# Residue replacements in a nanobody against Spo0A

The target is a sporulation initiation factor Spo0A C-terminal domain-containing protein from Erysipelotrichales.

Target: MEKEIERKSLYRRVTCELHKIGTPAHIKGHNYLRTAIIKMYEDATYHGNMMKRLYPDVADEYETNVSCVERGIRNAIEVAWSRGNLAILEEIFGNTISYSKTKPTNSEFIAMIVDRLKLEDLE

Starting nanobody, numbered sequentially: QVQLVESGGGLVQAGGSLRLSCAASGFTDSRYYMGWYRQAPGKEREFVAAISVGLGFTYYADSVKGRFTISRDNAKNTVYLQMNSLKPEDTAVYYCAVRNFFGLTDVDGVAYWGQGTQVTVSS

Computed backbone of the complex, before any changes:
Amino acid sequence: MEKEIERKSLYRRVTCELHKIGTPAHIKGHNYLRTAIIKMYEDATYHGNMMKRLYPDVADEYETNVSCVERGIRNAIEVAWSRGNLAILEEIFGNTISYSKTKPTNSEFIAMIVDRLKLEDLE
Amino acid sequence: QVQLVESGGGLVQAGGSLRLSCAASGFTDSRYYMGWYRQAPGKEREFVAAISVGLGFTYYADSVKGRFTISRDNAKNTVYLQMNSLKPEDTAVYYCAVRNFFGLTDVDGVAYWGQGTQVTVSS
Repeated sequence: MEKEIERKSLYRRVTCELHKIGTPAHIKGHNYLRTAIIKMYEDATYHGNMMKRLYPDVADEYETNVSCVERGIRNAIEVAWSRGNLAILEEIFGNTISYSKTKPTNSEFIAMIVDRLKLEDLE
Repeated sequence: QVQLVESGGGLVQAGGSLRLSCAASGFTDSRYYMGWYRQAPGKEREFVAAISVGLGFTYYADSVKGRFTISRDNAKNTVYLQMNSLKPEDTAVYYCAVRNFFGLTDVDGVAYWGQGTQVTVSS
């Protein structure tokens, strides 16, 4: 049931979104984040199971631990949020983003990108 | 233009249940969250629950996790909050909300508020 071509296409789509958002491509957190998004896209039940399933499964893939995965993802999101282009973020997420807004949690960020990718699949 | 019409509030005994409804209209952007916030007398408005439009990802405040369930009727653009095992500390005005911003606990990110519906839980 797993299709190599579908995964390569999803990988490219997620990478494109992360590039637009401004996550640095050269940090480990970028790779963890991309993998987490792909896993949640393929199995939405990861959303309610960040600590028990998502982070451990990403950690296993990269031969690291849950703490490194969680922190790496949080750092990648924080870098994008603090350095990101507000106009691009607004275009992607369809809203006006305030300088004073609390940055998203890991779960919020990952889920929003997954949700967006799934909505694109409906057309 | 966005209209949020709430219903379902009232008086209930501790341990009882209520179901809140919020019908939304006037949206042109499919990239939003619908949710519920509440404000007890003398307290700040706080996040309760939210649901995304795409895959229906749900989010809950720790204080209500396991007792409240948020759901959405896609056909009617209506969100529901099923509140079970109600406690006196759940007494508050409950507000339906629509938001396009990250940081669900940041009330400044809410784009549209309902008028609020009173929930009173007697001991």

All structures and binding outcomes here are computed predictions, not measurements.

## G54R and F101W

With G54R in CDR2 and F101W in CDR3, the variant ranks lower than the starting design. Originally, binder G54 hydrogen-bonds through its backbone to target D115, while binder F101 makes no consistent contact. The variant has no reliable pose, and neither replacement can be singled out.

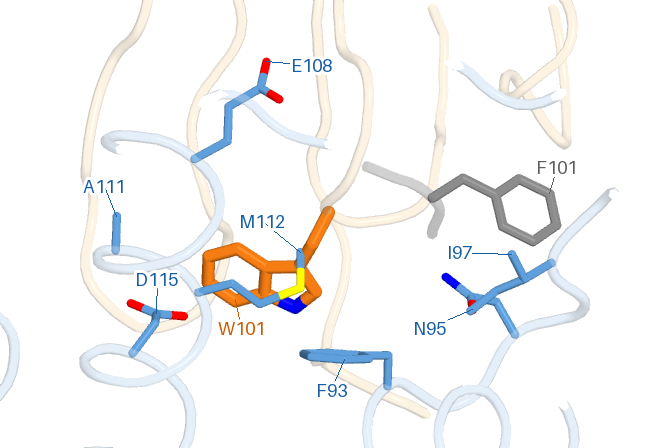
F101W overlaid on the earlier pose near target F93, I97 and M112, with the old side chain gray, the new orange and target residues blue. Only one of the repeated predictions is pictured each time, with dashes for its possible hydrogen bonds; only those that persist from model to model count as bonds in the text.

## F102L

F102L in CDR3 reduces predicted binding. The phenylalanine nestles among target W81, F93, P104, F109 and M112, whereas the leucine variant cannot be placed confidently. This aromatic-rich pocket probably favors a broad ring over a smaller, branched side chain.

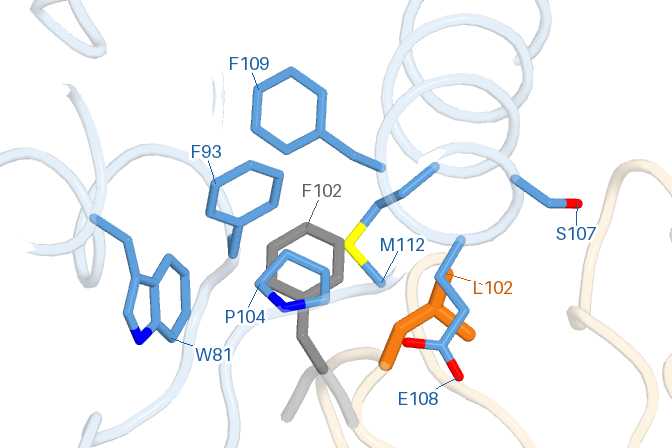
F102L overlaid on the earlier pose among target W81, F93, F109 and M112.

## D106I

The CDR3 replacement D106I ranks far lower. The aspartate rests against target T102 and hydrogen-bonds to its backbone. Isoleucine's side chain cannot make that bond, which may explain why no dependable pose emerges.

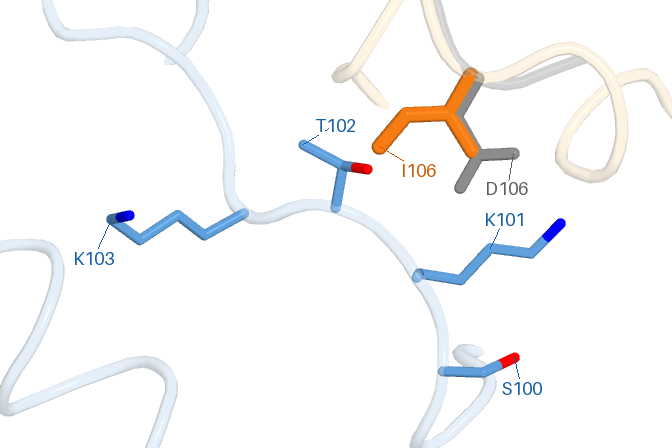
D106I overlaid on the earlier pose beside target S100, K101 and T102.

## V53S and L55V

Together, V53S and L55V in CDR2 improve predicted binding and are carried forward as the incumbent, the best design so far. Binder V53 only grazes target D115, but serine gains a backbone hydrogen bond to it and contacts target L119. Binder V55 keeps leucine's interactions with target D115 and K118.

In CDR3, N100 gains packing with target T96, while L104 loses packing with target E108 and D106 loses its bond to the target T102 backbone. Smaller side chains may let CDR2 settle around target D115, though the credit belongs to the pair.

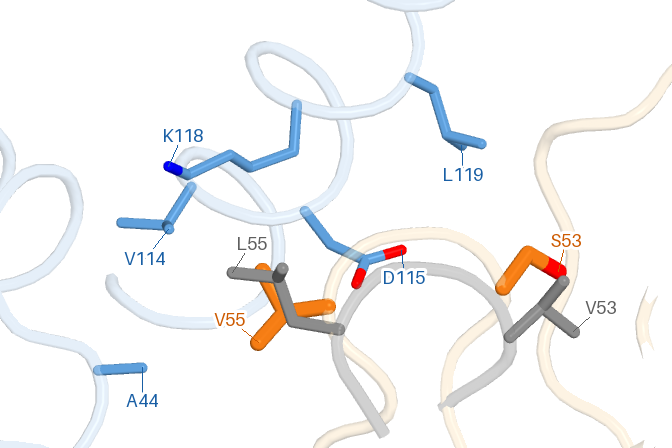
V53S and L55V near target D115, K118 and L119.

## D29A and S52A

Combining D29A in CDR1 with S52A in CDR2 is far inferior by the score. Binder D29 only brushes target G94 and N95, whereas binder S52 hydrogen-bonds to target D115. The variant's pose is uncertain. Losing the serine hydroxyl is a plausible cause, but it is not tested alone.

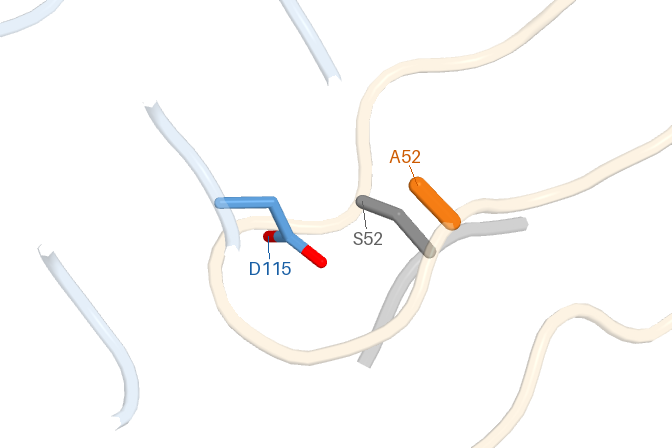
S52A beside target D115.

## S52N and N100Y

Predicted binding is greatly reduced by S52N in CDR2 with N100Y in CDR3. In the incumbent, S52 bonds to target D115, and N100 to target T96 and the I97 backbone. Both replacements are polar but larger, and might disrupt these closely spaced hydrogen bonds. No trustworthy pose is available to check this.

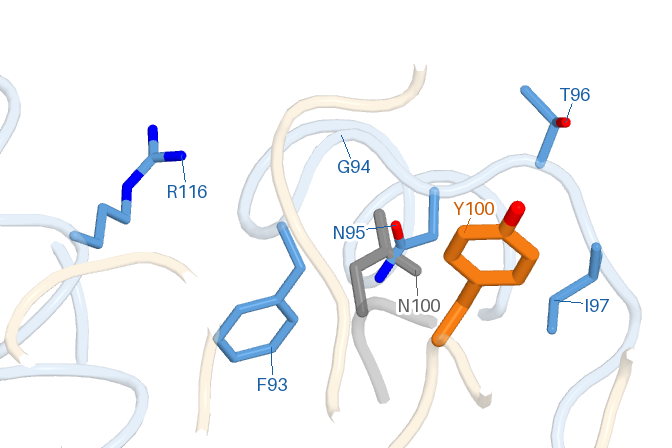
N100Y near target N95, T96 and I97.

## L104N and G109L

L104N and G109L, both in CDR3, leave predicted binding essentially unchanged, so the incumbent stays. Binder position 104 skims target E108 before and after, with asparagine also grazing target T102. Binder position 109 trades a faint contact with target S98 for one with T96. Binder R31 gains a bond to the target E90 backbone, without evident benefit. Such light contacts may explain the tolerance.

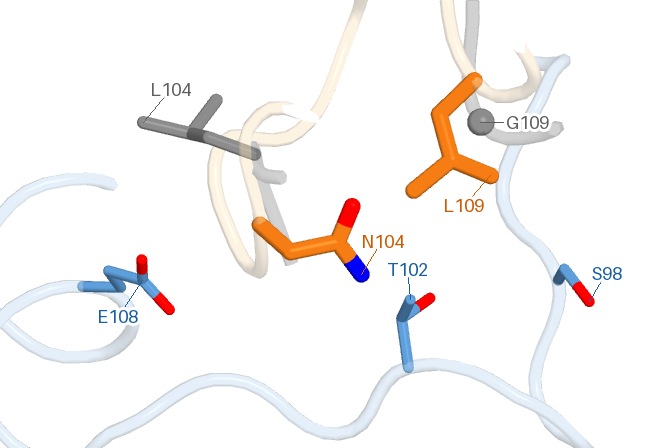
L104N and G109L near target S98, T102 and E108.

## F101R and D106Y

The CDR3 pair F101R and D106Y ranks far below the incumbent. There, binder F101 lies against target F93 and I97, and binder D106 hydrogen-bonds to target S100 and T102. The variant, which lacks a credible pose, introduces charge at a nonpolar contact and bulk at a polar one. Either could be costly.

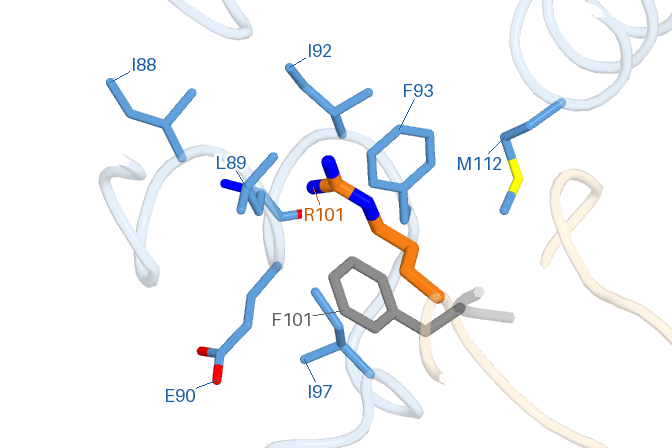
F101R overlaid on the earlier pose near target F93, I97 and M112.

## S30N and F57M

S30N in CDR1 with F57M in CDR2 sharply reduces predicted binding. Binder S30 has only glancing contact with target L119 and E123, but binder F57 covers target M40, A44, H47, A111 and V114. Flexible methionine may fill that patch less well than a ring, although the unresolved pose and paired replacements leave this open.

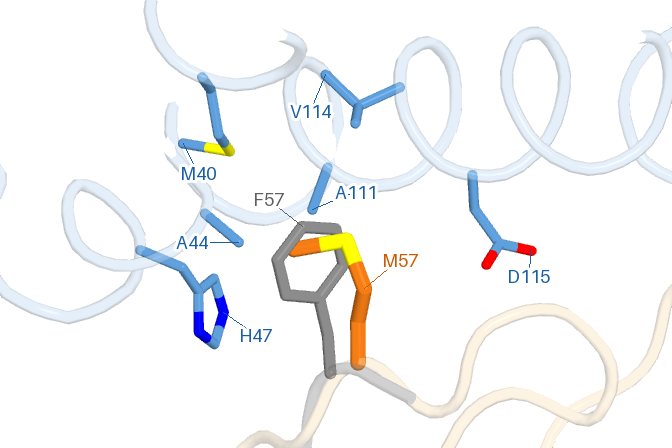
F57M among target M40, A44, H47, A111 and V114.

## Y59R and N100L

This variant, with Y59R in CDR2 and N100L in CDR3, is much inferior by the score. Binder Y59 leans on target H47, and binder N100 bonds to target T96 and the I97 backbone. Removing both the ring and the amide leaves no convincing pose, and their separate contributions are unknown.

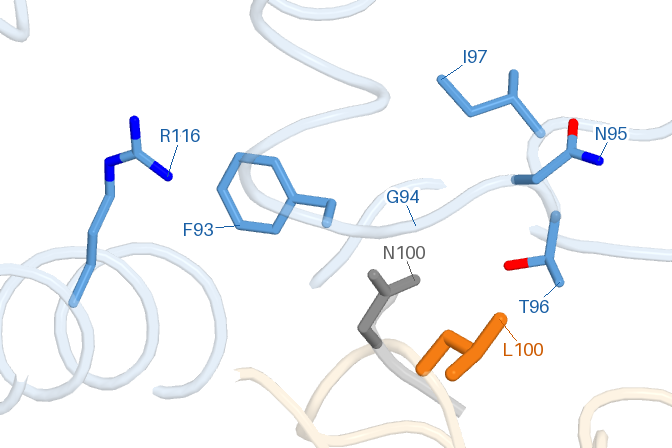
N100L near target N95, T96 and I97.

## D106Y

On its own, D106Y ranks far lower. The aspartate's bonds to target S100 and T102 give way to an uncertain pose. This replacement is thus sufficient for a large drop without F101R. Together with D106I, it suggests that this target loop prefers a compact hydrogen-bond acceptor.

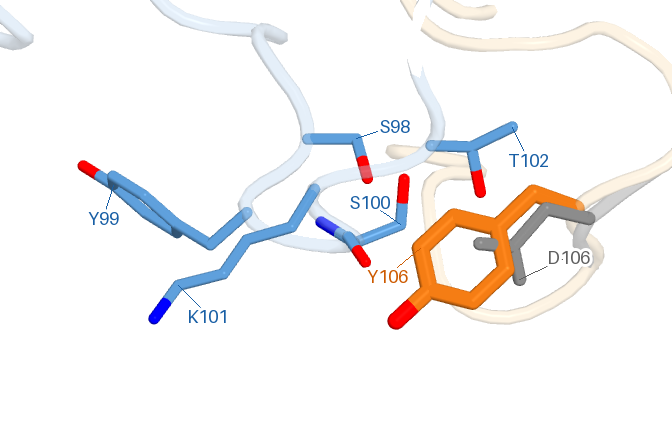
D106Y overlaid on the earlier pose beside target S100, K101 and T102.

## F57S

Predicted binding falls steeply with F57S. Serine is small and polar, probably unable to cover the patch from target M40, A44, H47, A111 and V114 that phenylalanine occupies, and no firm pose results. This single replacement shows that binder F57 matters in its own right.

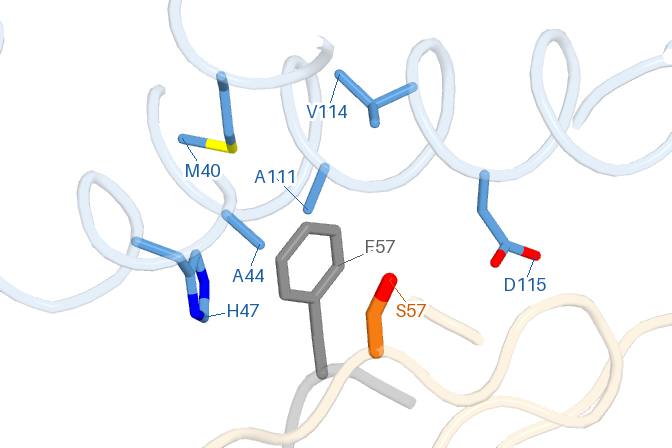
F57S among target M40, A44, H47, A111 and V114.

## F101P

F101P ranks higher and becomes the incumbent. Where phenylalanine meets target F93 and I97, proline packs against target M112. In CDR1, S30 gains contact with target L119, and R31 meets target G94 and bonds to the E90 backbone. Proline restricts backbone motion, so it may steady CDR3 beside binder F102 while remaining suitably nonpolar.

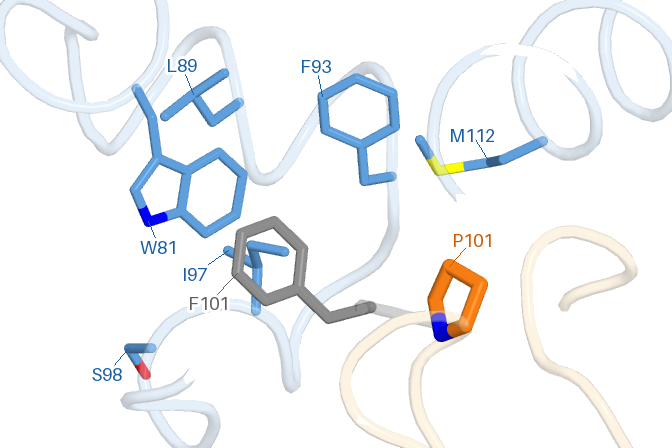
F101P near target F93, I97 and M112.

## G103P and T105R

With G103P and T105R in CDR3, the variant ranks about level and is not kept. Proline, lacking a backbone NH, exchanges glycine's hydrogen bond to target E108 for packing with target T102. Binder position 105 makes no lasting contact either way.

Binder N100 gains packing and a bond with target N95, while binder Y32 loses its bond there and binder F102 loses contact with target W81 and F93. The contacts do not clearly explain why these losses cost so little.

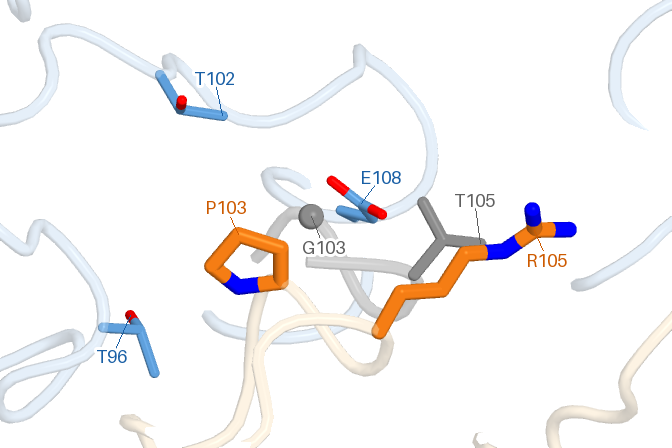
G103P and T105R near target T96, T102 and E108.

## G54K and Y59F

The CDR2 pair G54K and Y59F is superior by the score and is carried forward. Lysine keeps the backbone bond to target D115 and adds packing with target K118, L119 and L122, presumably through its long hydrocarbon stem. Phenylalanine gives up tyrosine's hydrogen bond to target H47 but packs against H47, E108 and A111.

Binder T58 gains a backbone bond to target H47, while binder V55 and N100 gain packing with target D115 and I97, respectively. Broader packing may explain the improvement, though neither replacement is isolated.

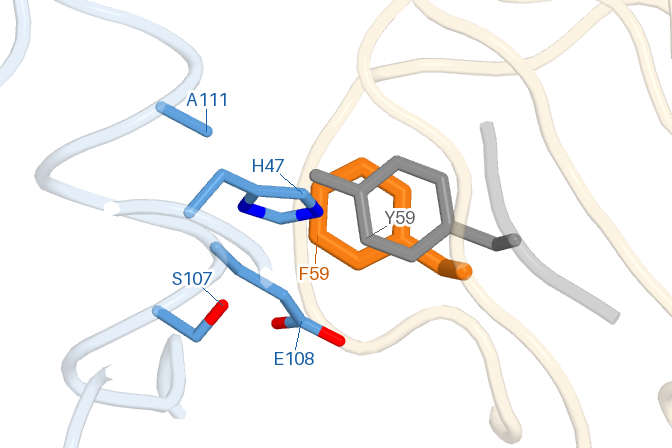
Y59F near target H47, E108 and A111.

## S52Y and A111L

S52Y in CDR2 with A111L in CDR3 ranks far lower. Tyrosine packs against target A111, M112 and D115 but lacks serine's hydrogen bond to D115. Binder L111 firms up alanine's faint contact with target T96, and binder F59 reaches target S107.

Meanwhile, binder S53 loses its bond to target D115, and binder P101 and D106 lose packing with target F93 and S100, respectively. The added bulk seems not to compensate for the disrupted bonding.

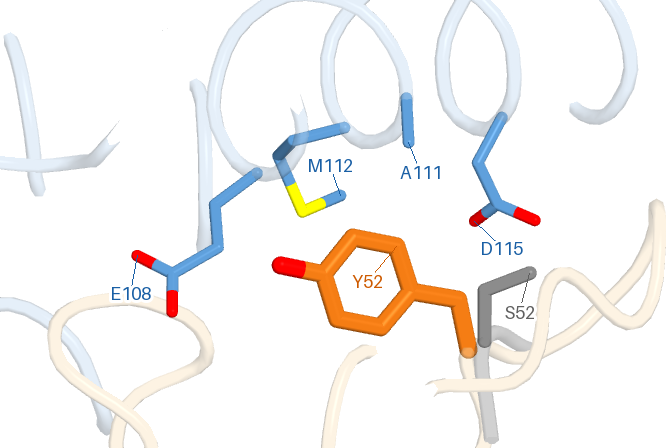
S52Y near target A111, M112 and D115.

## What the predictions favor

The best design carries V53S, G54K, L55V, Y59F and F101P. It ranks far higher than the start, with a confidently predicted interface.

Final nanobody: QVQLVESGGGLVQAGGSLRLSCAASGFTDSRYYMGWYRQAPGKEREFVAAISSKVGFTFYADSVKGRFTISRDNAKNTVYLQMNSLKPEDTAVYYCAVRNPFGLTDVDGVAYWGQGTQVTVSS

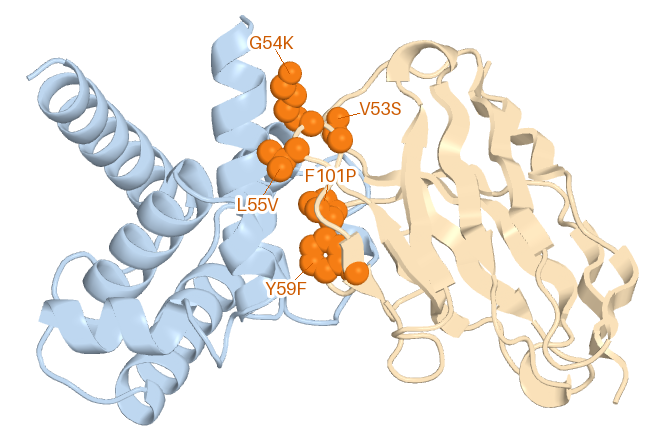
The final complex, with the target pale blue, the binder pale orange and changed side chains as orange spheres.

The predictions favor two aromatic anchors on the binder: F57 on the target patch around M40, A44 and V114, and F102 among target W81, F93, F109 and M112. Proline suits binder position 101, and K54 with F59 extends the packing along the target helices.

Compact polar groups are favored elsewhere. Binder S52 and the backbone of residues 53 to 55 bond to target D115, binder N100 to target T96, and binder D106 to target S100 and T102.

Avoid shrinking the anchors or putting a hydrophobic or bulky side chain at binder position 106. Replacing binder S52 or N100 also looks risky, although that evidence comes only from paired replacements.